User: How does a nanobody grip a site where greasy helical side chains lie beside an exposed strand edge that needs hydrogen-bond partners? The target is an anti-sigma factor antagonist.

Target: MSPLNITTRDAGTGPVLEISGELDYANVSALQKRLDGLTLRQGQRLVLDMRGLEFCDSSGITALLAARGRAEAVQAEIALAAVPANTLRVLRIVGLDQIFTIHPDSETATRP

Starting nanobody: EVQLVESGGGLVQPGRSLTLSCAASGFLSPSAMVTWYRQAPGKQRELVAFILLDYTYYADSVKGRFTISRDNAKNSIYLQMNSLRPEDTALYYCAAPNIRITRDYVPPLYWGQGTQVTVSS

This is the structural model for those sequences.
């Protein structure tokens, strides 16, 4: 499995964080730090692109919840994009699909 | 292997309180996500609350009235339900998915049997 890698790009709707590799207890602070450094404004949409995600544990899920909390604090939207099939299955089982907007890809998630 | 047993349900009048328990037999990781759901007849399953590490979540319909807590020493999770309303009537059950997800692996899901809560005058 690959080490965690996070890249940021700016879409017209707001920032996109591209998350790949392993997101777990040992490295979740790196995602938190990237989120702390983002400029996110009211009315924008934060997109977490998870196409490259290879592993996710409970700490990874708390990092997604923390990202949601940051978007809410500034009255911005959040969406998940390209969630791997097994991760999406678990999100649905635990009901987190009821609190996250989920798109098939970041192109769809970044439409106005 | 973990088995979950819910208890604490019953018939109560509106405005009263109940405490539901979810007791785990066997090992339940301290980092397991434990979720309370409810399902009323003819309705879809509704997420009520969950606890994951230090994070708690409550559905808007129960926020301020329900409190979830974990006692790791007793291997148990509780749902304190105050100011109960008829619309809280449902089968309540807990689940504890062990969240370690790869592209090739989905963890086994642990469910309770459920405990009935009926709020009626």
């Amino acid at each position: 499995m690959s080490p965690l890698n996070i890249t940021t790009r700016d879409a017209g709707t707001g920032p996109v964080l591209e998350i790949s590799g392993e997101l777990d207890y040992a490295n979740v602070s790196a995602l938190q730090k990237r989120l702390d450094g983002l400029t996110l404004r009211q009315g924008q949409r934060l997109v977490l692109d998870m196409r490259g995600l290879e592993f996710c544990d409970s700490s990874g899920i708390t990092a997604l919840l923390a990202a949601r909390g940051r978007a809410e604090a500034v009255q911005a939207e959040i969406a998940l994009a390209a969630v791997p099939a097994n991760t999406l299955r678990v999100l649905r089982i635990v009901g987190l699909d009821q609190i996250f907007t989920i798109h098939p890809d970041s192109e769809t998630a970044t439409r106005p | 292997e973990v088995q979950l047993v819910e208890s604490g349900g019953g018939l109560v009048q509106p405005g009263r309180s109940l405490t539901l328990s979810c007791a785990a037999s066997g090992f339940l990781s301290p980092s397991a996500m434990v979720t309370w759901y409810r399902q009323a007849p003819g309705k879809q399953r509704e997420l009520v609350a969950f606890i994951l590490l230090d994070y708690t979540y409550y559905a808007d319909s129960v926020k301020g009235r329900f409190t979830i807590s974990r006692d790791n020493a007793k291997n148990s999770i509780y749902l304190q339900m105050n100011s109960l309303r008829p619309e809280d009537t449902a089968l309540y059950y807990c689940a504890a998915p062990n969240i370690r997800i790869t592209r090739d692996y989905v963890p086994p899901l642990y469910w309770g049997q459920g405990t009935q809560v009926t709020v009626s005058s």

Expert: It has to serve both chemistries. Here CDR1, CDR2 and the framework cover the target's L65, V94 and L96, while CDR3 pairs with the target's backbone at C56. Numbering runs sequentially along each chain, with no antibody scheme. All structures and outcomes here are predictions, and no binding has been measured.

User: Does binder mutation Y55->N gain or lose affinity relative to the start?

Expert: Neither, as predicted. In CDR2, tyrosine rests against the target's L65, whereas asparagine touches its T62. The aromatic ring seems dispensable. Only improvements are carried forward, so the start remains the running best.

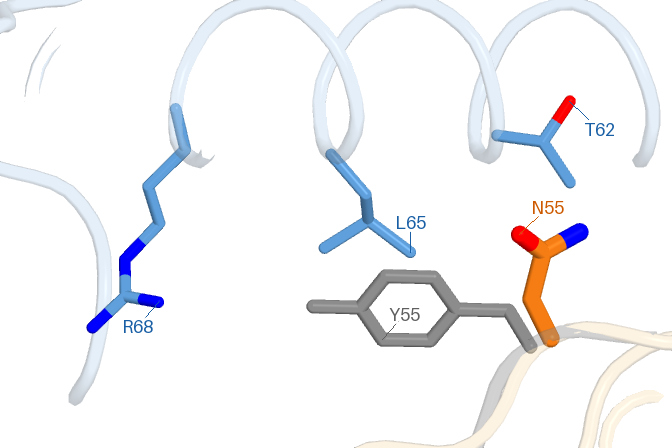
Y55->N, with the old side chain gray, the new one orange, and target residues T62, L65 and R68 blue. The close-ups each come from a single predicted structure, whose polar contacts are dashed; some don't hold up in repeat predictions, and the text doesn't count them.

User: Is binding better after R100->V + I101->T?

Expert: No, predicted binding is about the same, though the pose shifts. V100 trades arginine's contact with target F55 for backbone hydrogen bonding to target S58. T101 lies against the target's F55 and D57 instead of its N86, T87 and V90, and the backbone bond to target C56 passes to binder T102. CDR3 apparently compensates by sliding along the strand.

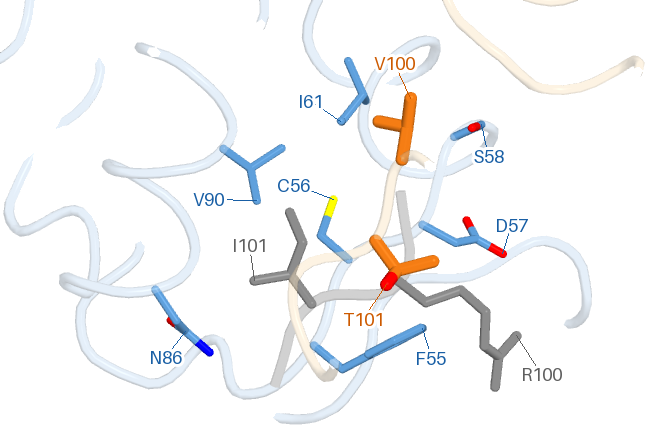
R100->V + I101->T near target F55, C56, D57 and S58.

User: Is V106->N + L109->I a help, a hindrance or neither?

Expert: Neither, in the model. In CDR3, valine only touches target N86, while asparagine hydrogen-bonds to both N86 and R89. Either residue at binder position 109 meets target I93. The new bonds may merely repay the cost of shedding water.

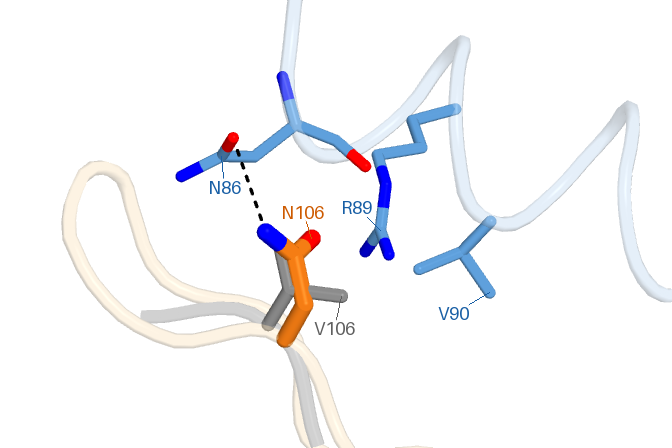
V106->N beside target N86, R89 and V90.

User: Does R103->G gain or lose affinity?

Expert: Neither gain nor loss is predicted. The CDR3 arginine's hydrogen bonds to the backbone of target R51 and L53 disappear, but glycine keeps the main-chain bond to target N86. New bonds from binder T35 and Y37 to the target's backbone may offset the loss.

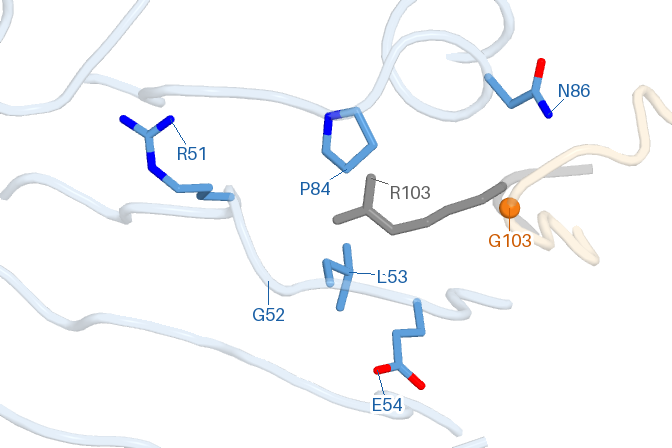
R103->G with target R51, L53 and N86.

User: Does I99->H improve binding?

Expert: No, it is predicted to be worse. The CDR3 isoleucine nestles against target D57, S58 and I61 and bonds to the S58 backbone. Histidine finds no stable contact, and binder I101 loses its bond to target C56. A polar ring here seems to loosen the neighbouring loop too.

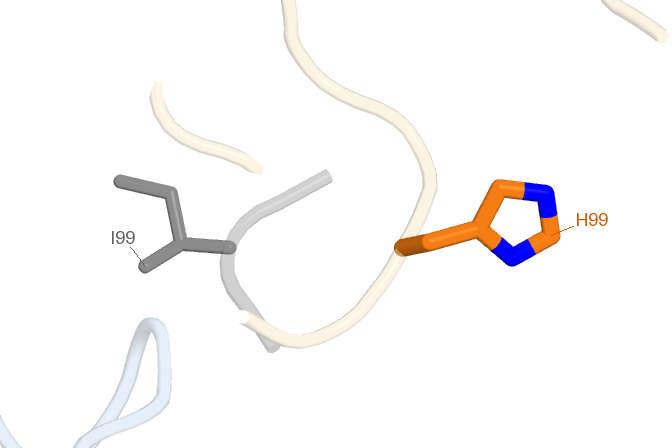
I99->H, with the old binder overlaid on the new pose and no target residue near enough to draw.

User: What is the verdict on T35->F?

Expert: A predicted hindrance. This CDR1 threonine only grazes target V94, and phenylalanine makes fuller contact, while binder I99 loses touch with target D57. The contacts don't clearly explain the decline, though the ring may crowd its neighbours.

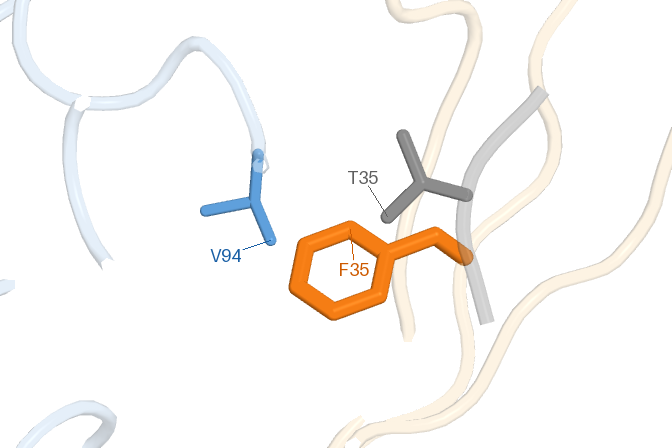
T35->F next to target V94.

User: Does S31->T + F50->Y raise or lower affinity?

Expert: It lowers predicted affinity, and the binder can't be placed with confidence. Beforehand, the S31 backbone in CDR1 bonds to target S58, and F50 in CDR2 lies against target L65 and L96. A hydroxyl might be unwelcome among those leucines, but the new contacts are unknown and neither mutation is isolated.

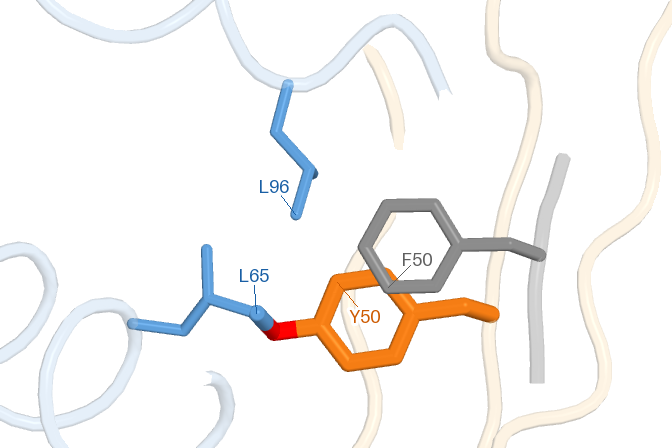
F50->Y with target L65 and L96.

User: Is binding better with L52->P + I101->L?

Expert: No, it is modelled as worse. Proline in CDR2 keeps leucine's contact with target T62 but gives up I61. Binder L101 retains the bond to target C56 and reaches toward I61, leaving N86. Either proline's backbone constraint or leucine's different branching could be responsible.

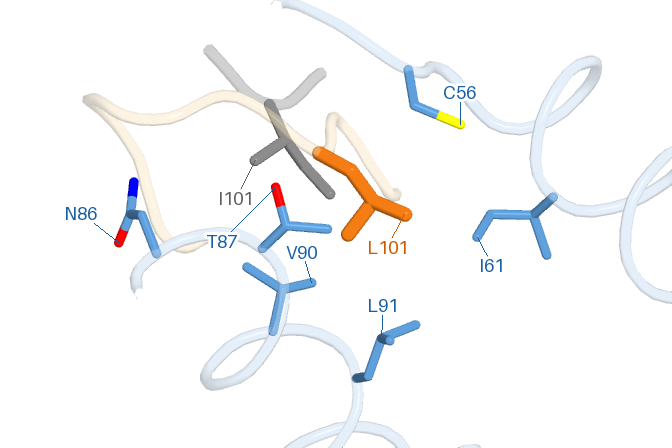
I101->L among target C56, I61, T87 and V90.

User: Does I99->Y + T102->W help or hinder?

Expert: It hinders predicted binding. Tyrosine keeps the backbone bond to target S58 and reaches V90 and V94, but leaves D57. Tryptophan stays on target F55 and exchanges M1 for E22. The extra reach may come with strain in CDR3, from either ring.

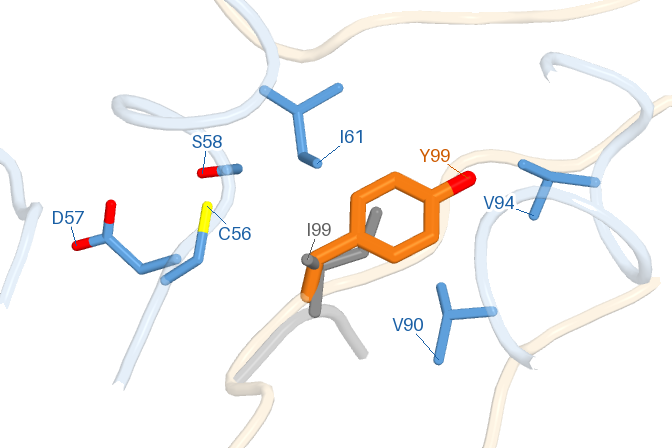
I99->Y amid target S58, I61, V90 and V94.

User: Does A32->G + T102->S gain or lose affinity?

Expert: It gains predicted affinity and becomes the running best. In CDR1, alanine has no lasting target contact, and glycine just brushes target S58. Serine drops threonine's contacts with target M1 and F55 but keeps the backbone bond to N86. Binder T35 and Y37 gain hydrogen bonds to the backbone of target V94 and R92, respectively. Smaller residues may let the binder settle closer, though the credit can't be divided.

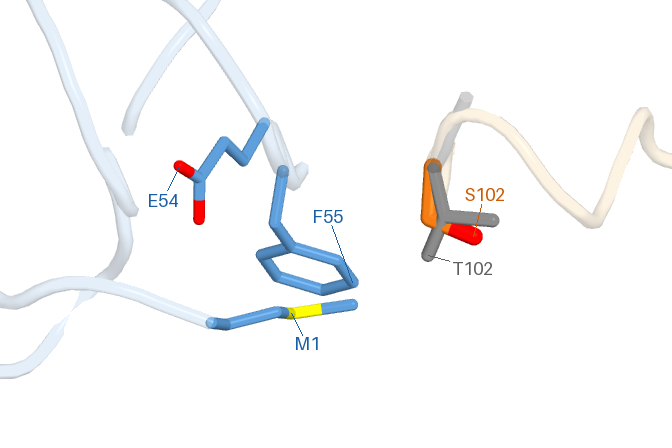
T102->S near target M1, E54 and F55.

User: On that background, is binding better after L53->I + Y105->K?

Expert: No, it is essentially unchanged in the prediction. In CDR2, leucine's contact with target T62 fades to isoleucine's light touch on S58 and T62. In CDR3, tyrosine skims target N86, while lysine bonds to it through its backbone. A small loss and gain may cancel.

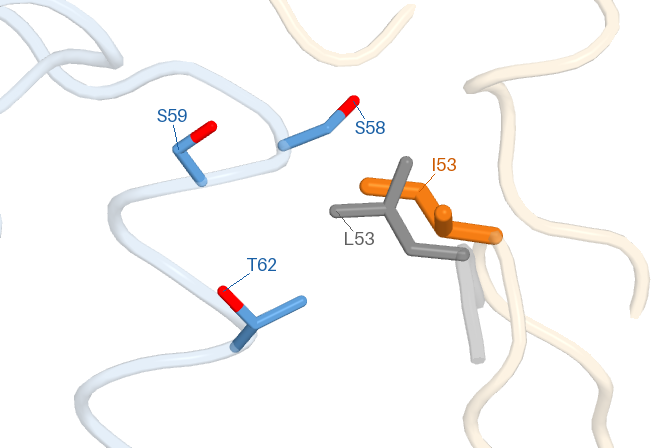
L53->I beside target S58, S59 and T62.

User: Is S102->R + V106->T a help or a hindrance?

Expert: Neither, as computed. Arginine keeps the backbone bond to target N86, adds a salt bridge to target E22 and leans on F55. Threonine turns valine's contact with N86 into a hydrogen bond. Water probably competes for these polar partners, leaving little net benefit.

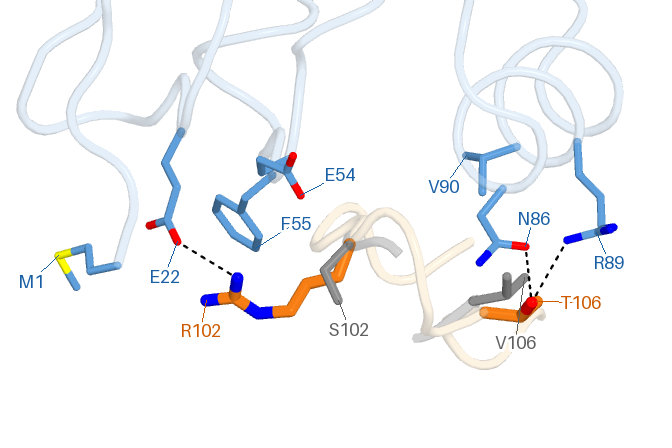
S102->R + V106->T with target E22, F55, N86 and R89.

User: Which way does Y57->D move affinity?

Expert: Down, by prediction. The CDR2 tyrosine lies against the target's I99, and aspartate abandons it for a salt bridge with target R68. Binder T35 and Y37 also lose their recently gained bonds. The charge pair seems a poor substitute for the ring's nonpolar contact.

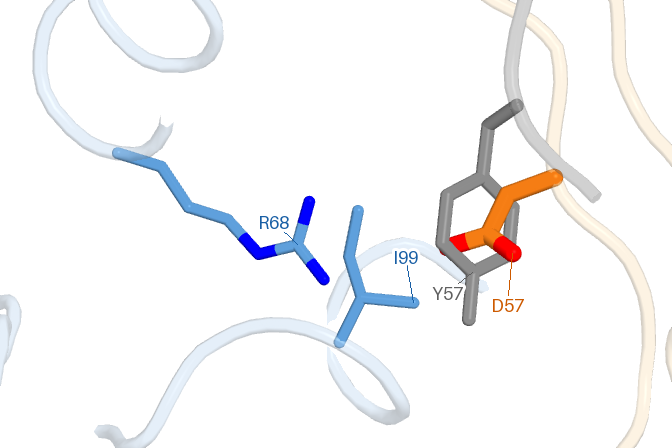
Y57->D with target R68 and I99.

User: Is binding better after Y57->Q?

Expert: No, it is expected to be worse. Glutamine still touches the target's I99, yet the same bonds from binder T35 and Y37 vanish. Together, these two steps suggest that a broad aromatic face suits this spot better than a smaller polar group, charged or not.

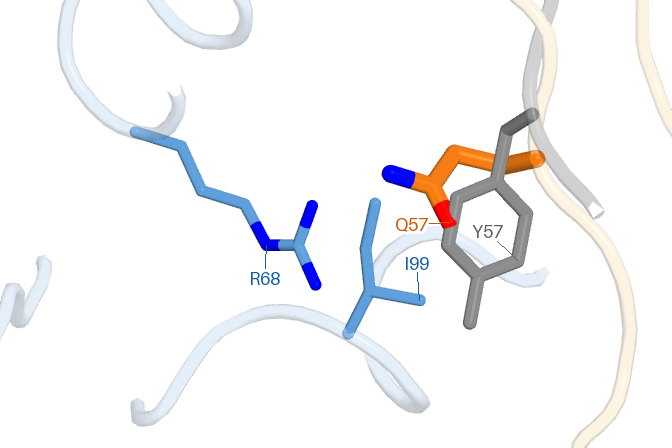
Y57->Q with target R68 and I99.

User: What is the verdict on V106->W + L109->V?

Expert: A hindrance, in the model. Tryptophan extends valine's contact with target N86 to R89 and I93, and the shortened binder residue 109 still meets I93. Framework L47 loses contact with target Q98. These contacts offer no clear cause.

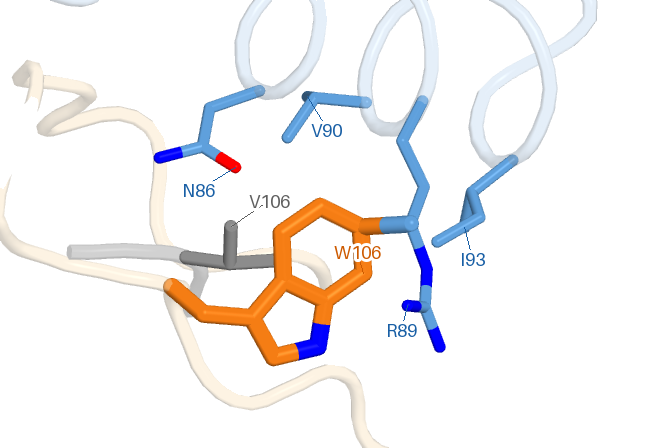
V106->W against target N86, R89 and I93.

User: Does P97->I gain or lose affinity?

Expert: It makes a large predicted gain and becomes the running best. At the base of CDR3, proline touches target I93 and V94, and isoleucine only V94. Elsewhere, however, binder L53 gains contact with target S58 and S59, and binder I99 with target I61. Releasing proline's rigid backbone may let the loops seat better. The same T35 and Y37 bonds are lost here too, so they appear inessential.

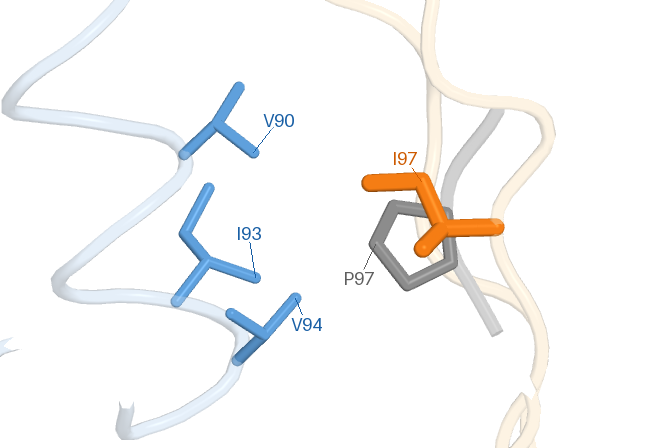
P97->I near target V90, I93 and V94.

User: Building on that, is binding better after D54->G + I97->M?

Expert: Yes, it is predicted to be better, and both mutations are kept. Methionine holds isoleucine's contact with target V94 and extends to V90, as suits a long, flexible, nonpolar chain. Framework L47 gains contact with target G95. Neither residue at CDR2 position 54 steadily touches the target, but removing a charge or freeing the turn could also contribute.

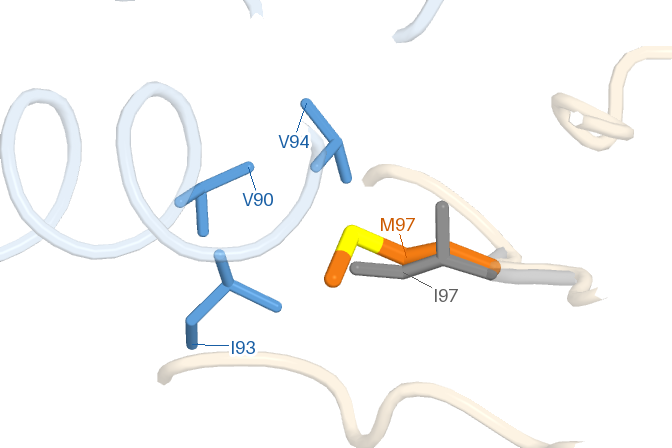
I97->M near target V90, I93 and V94.

User: Which design comes out best overall?

Expert: The one carrying A32->G + D54->G + P97->M + T102->S. It is predicted to bind far better than the start, with a confidently modelled interface.

Its sequence: EVQLVESGGGLVQPGRSLTLSCAASGFLSPSGMVTWYRQAPGKQRELVAFILLGYTYYADSVKGRFTISRDNAKNSIYLQMNSLRPEDTALYYCAAMNIRISRDYVPPLYWGQGTQVTVSS

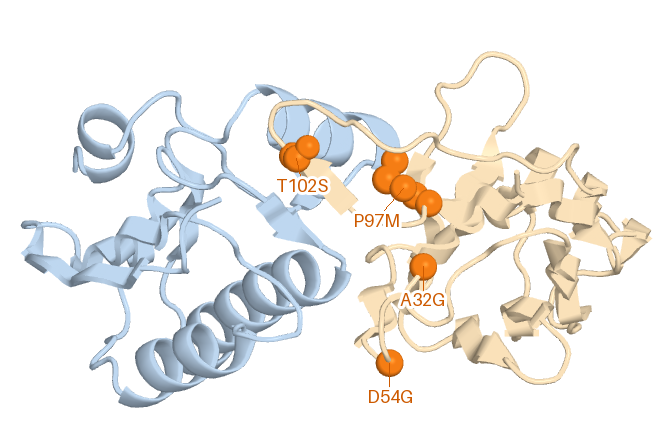
The whole final complex, with the target pale blue, the binder pale orange, and side chains that differ from the start as orange spheres.

User: What does this target want from a binder?

Expert: The predictions favor well-fitted nonpolar side chains over its helices. Binder M33 and F50 cover the patch formed by target L65, V94 and L96, an aromatic Y57 meets the target's I99, and L52 and L53 sit around target S58. In CDR3, position 97 does much better with isoleucine than proline, and methionine, paired with G54, does better still. Isoleucines at binder positions 99 and 101 fit beside the strand, while the loop's backbone bonds to target C56 and N86. Small residues at binder positions 32 and 102 are favored as a pair.

The predictions disfavor histidine at binder position 99, aspartate or glutamine at 57, and phenylalanine at 35. Large aromatics at 99, 102 and 106 are also suspect, though seen only in combined mutations. Extra hydrogen bonds and salt bridges around the edge bring no clear predicted gain, so fit over the hydrophobic surface appears to matter more than added contacts.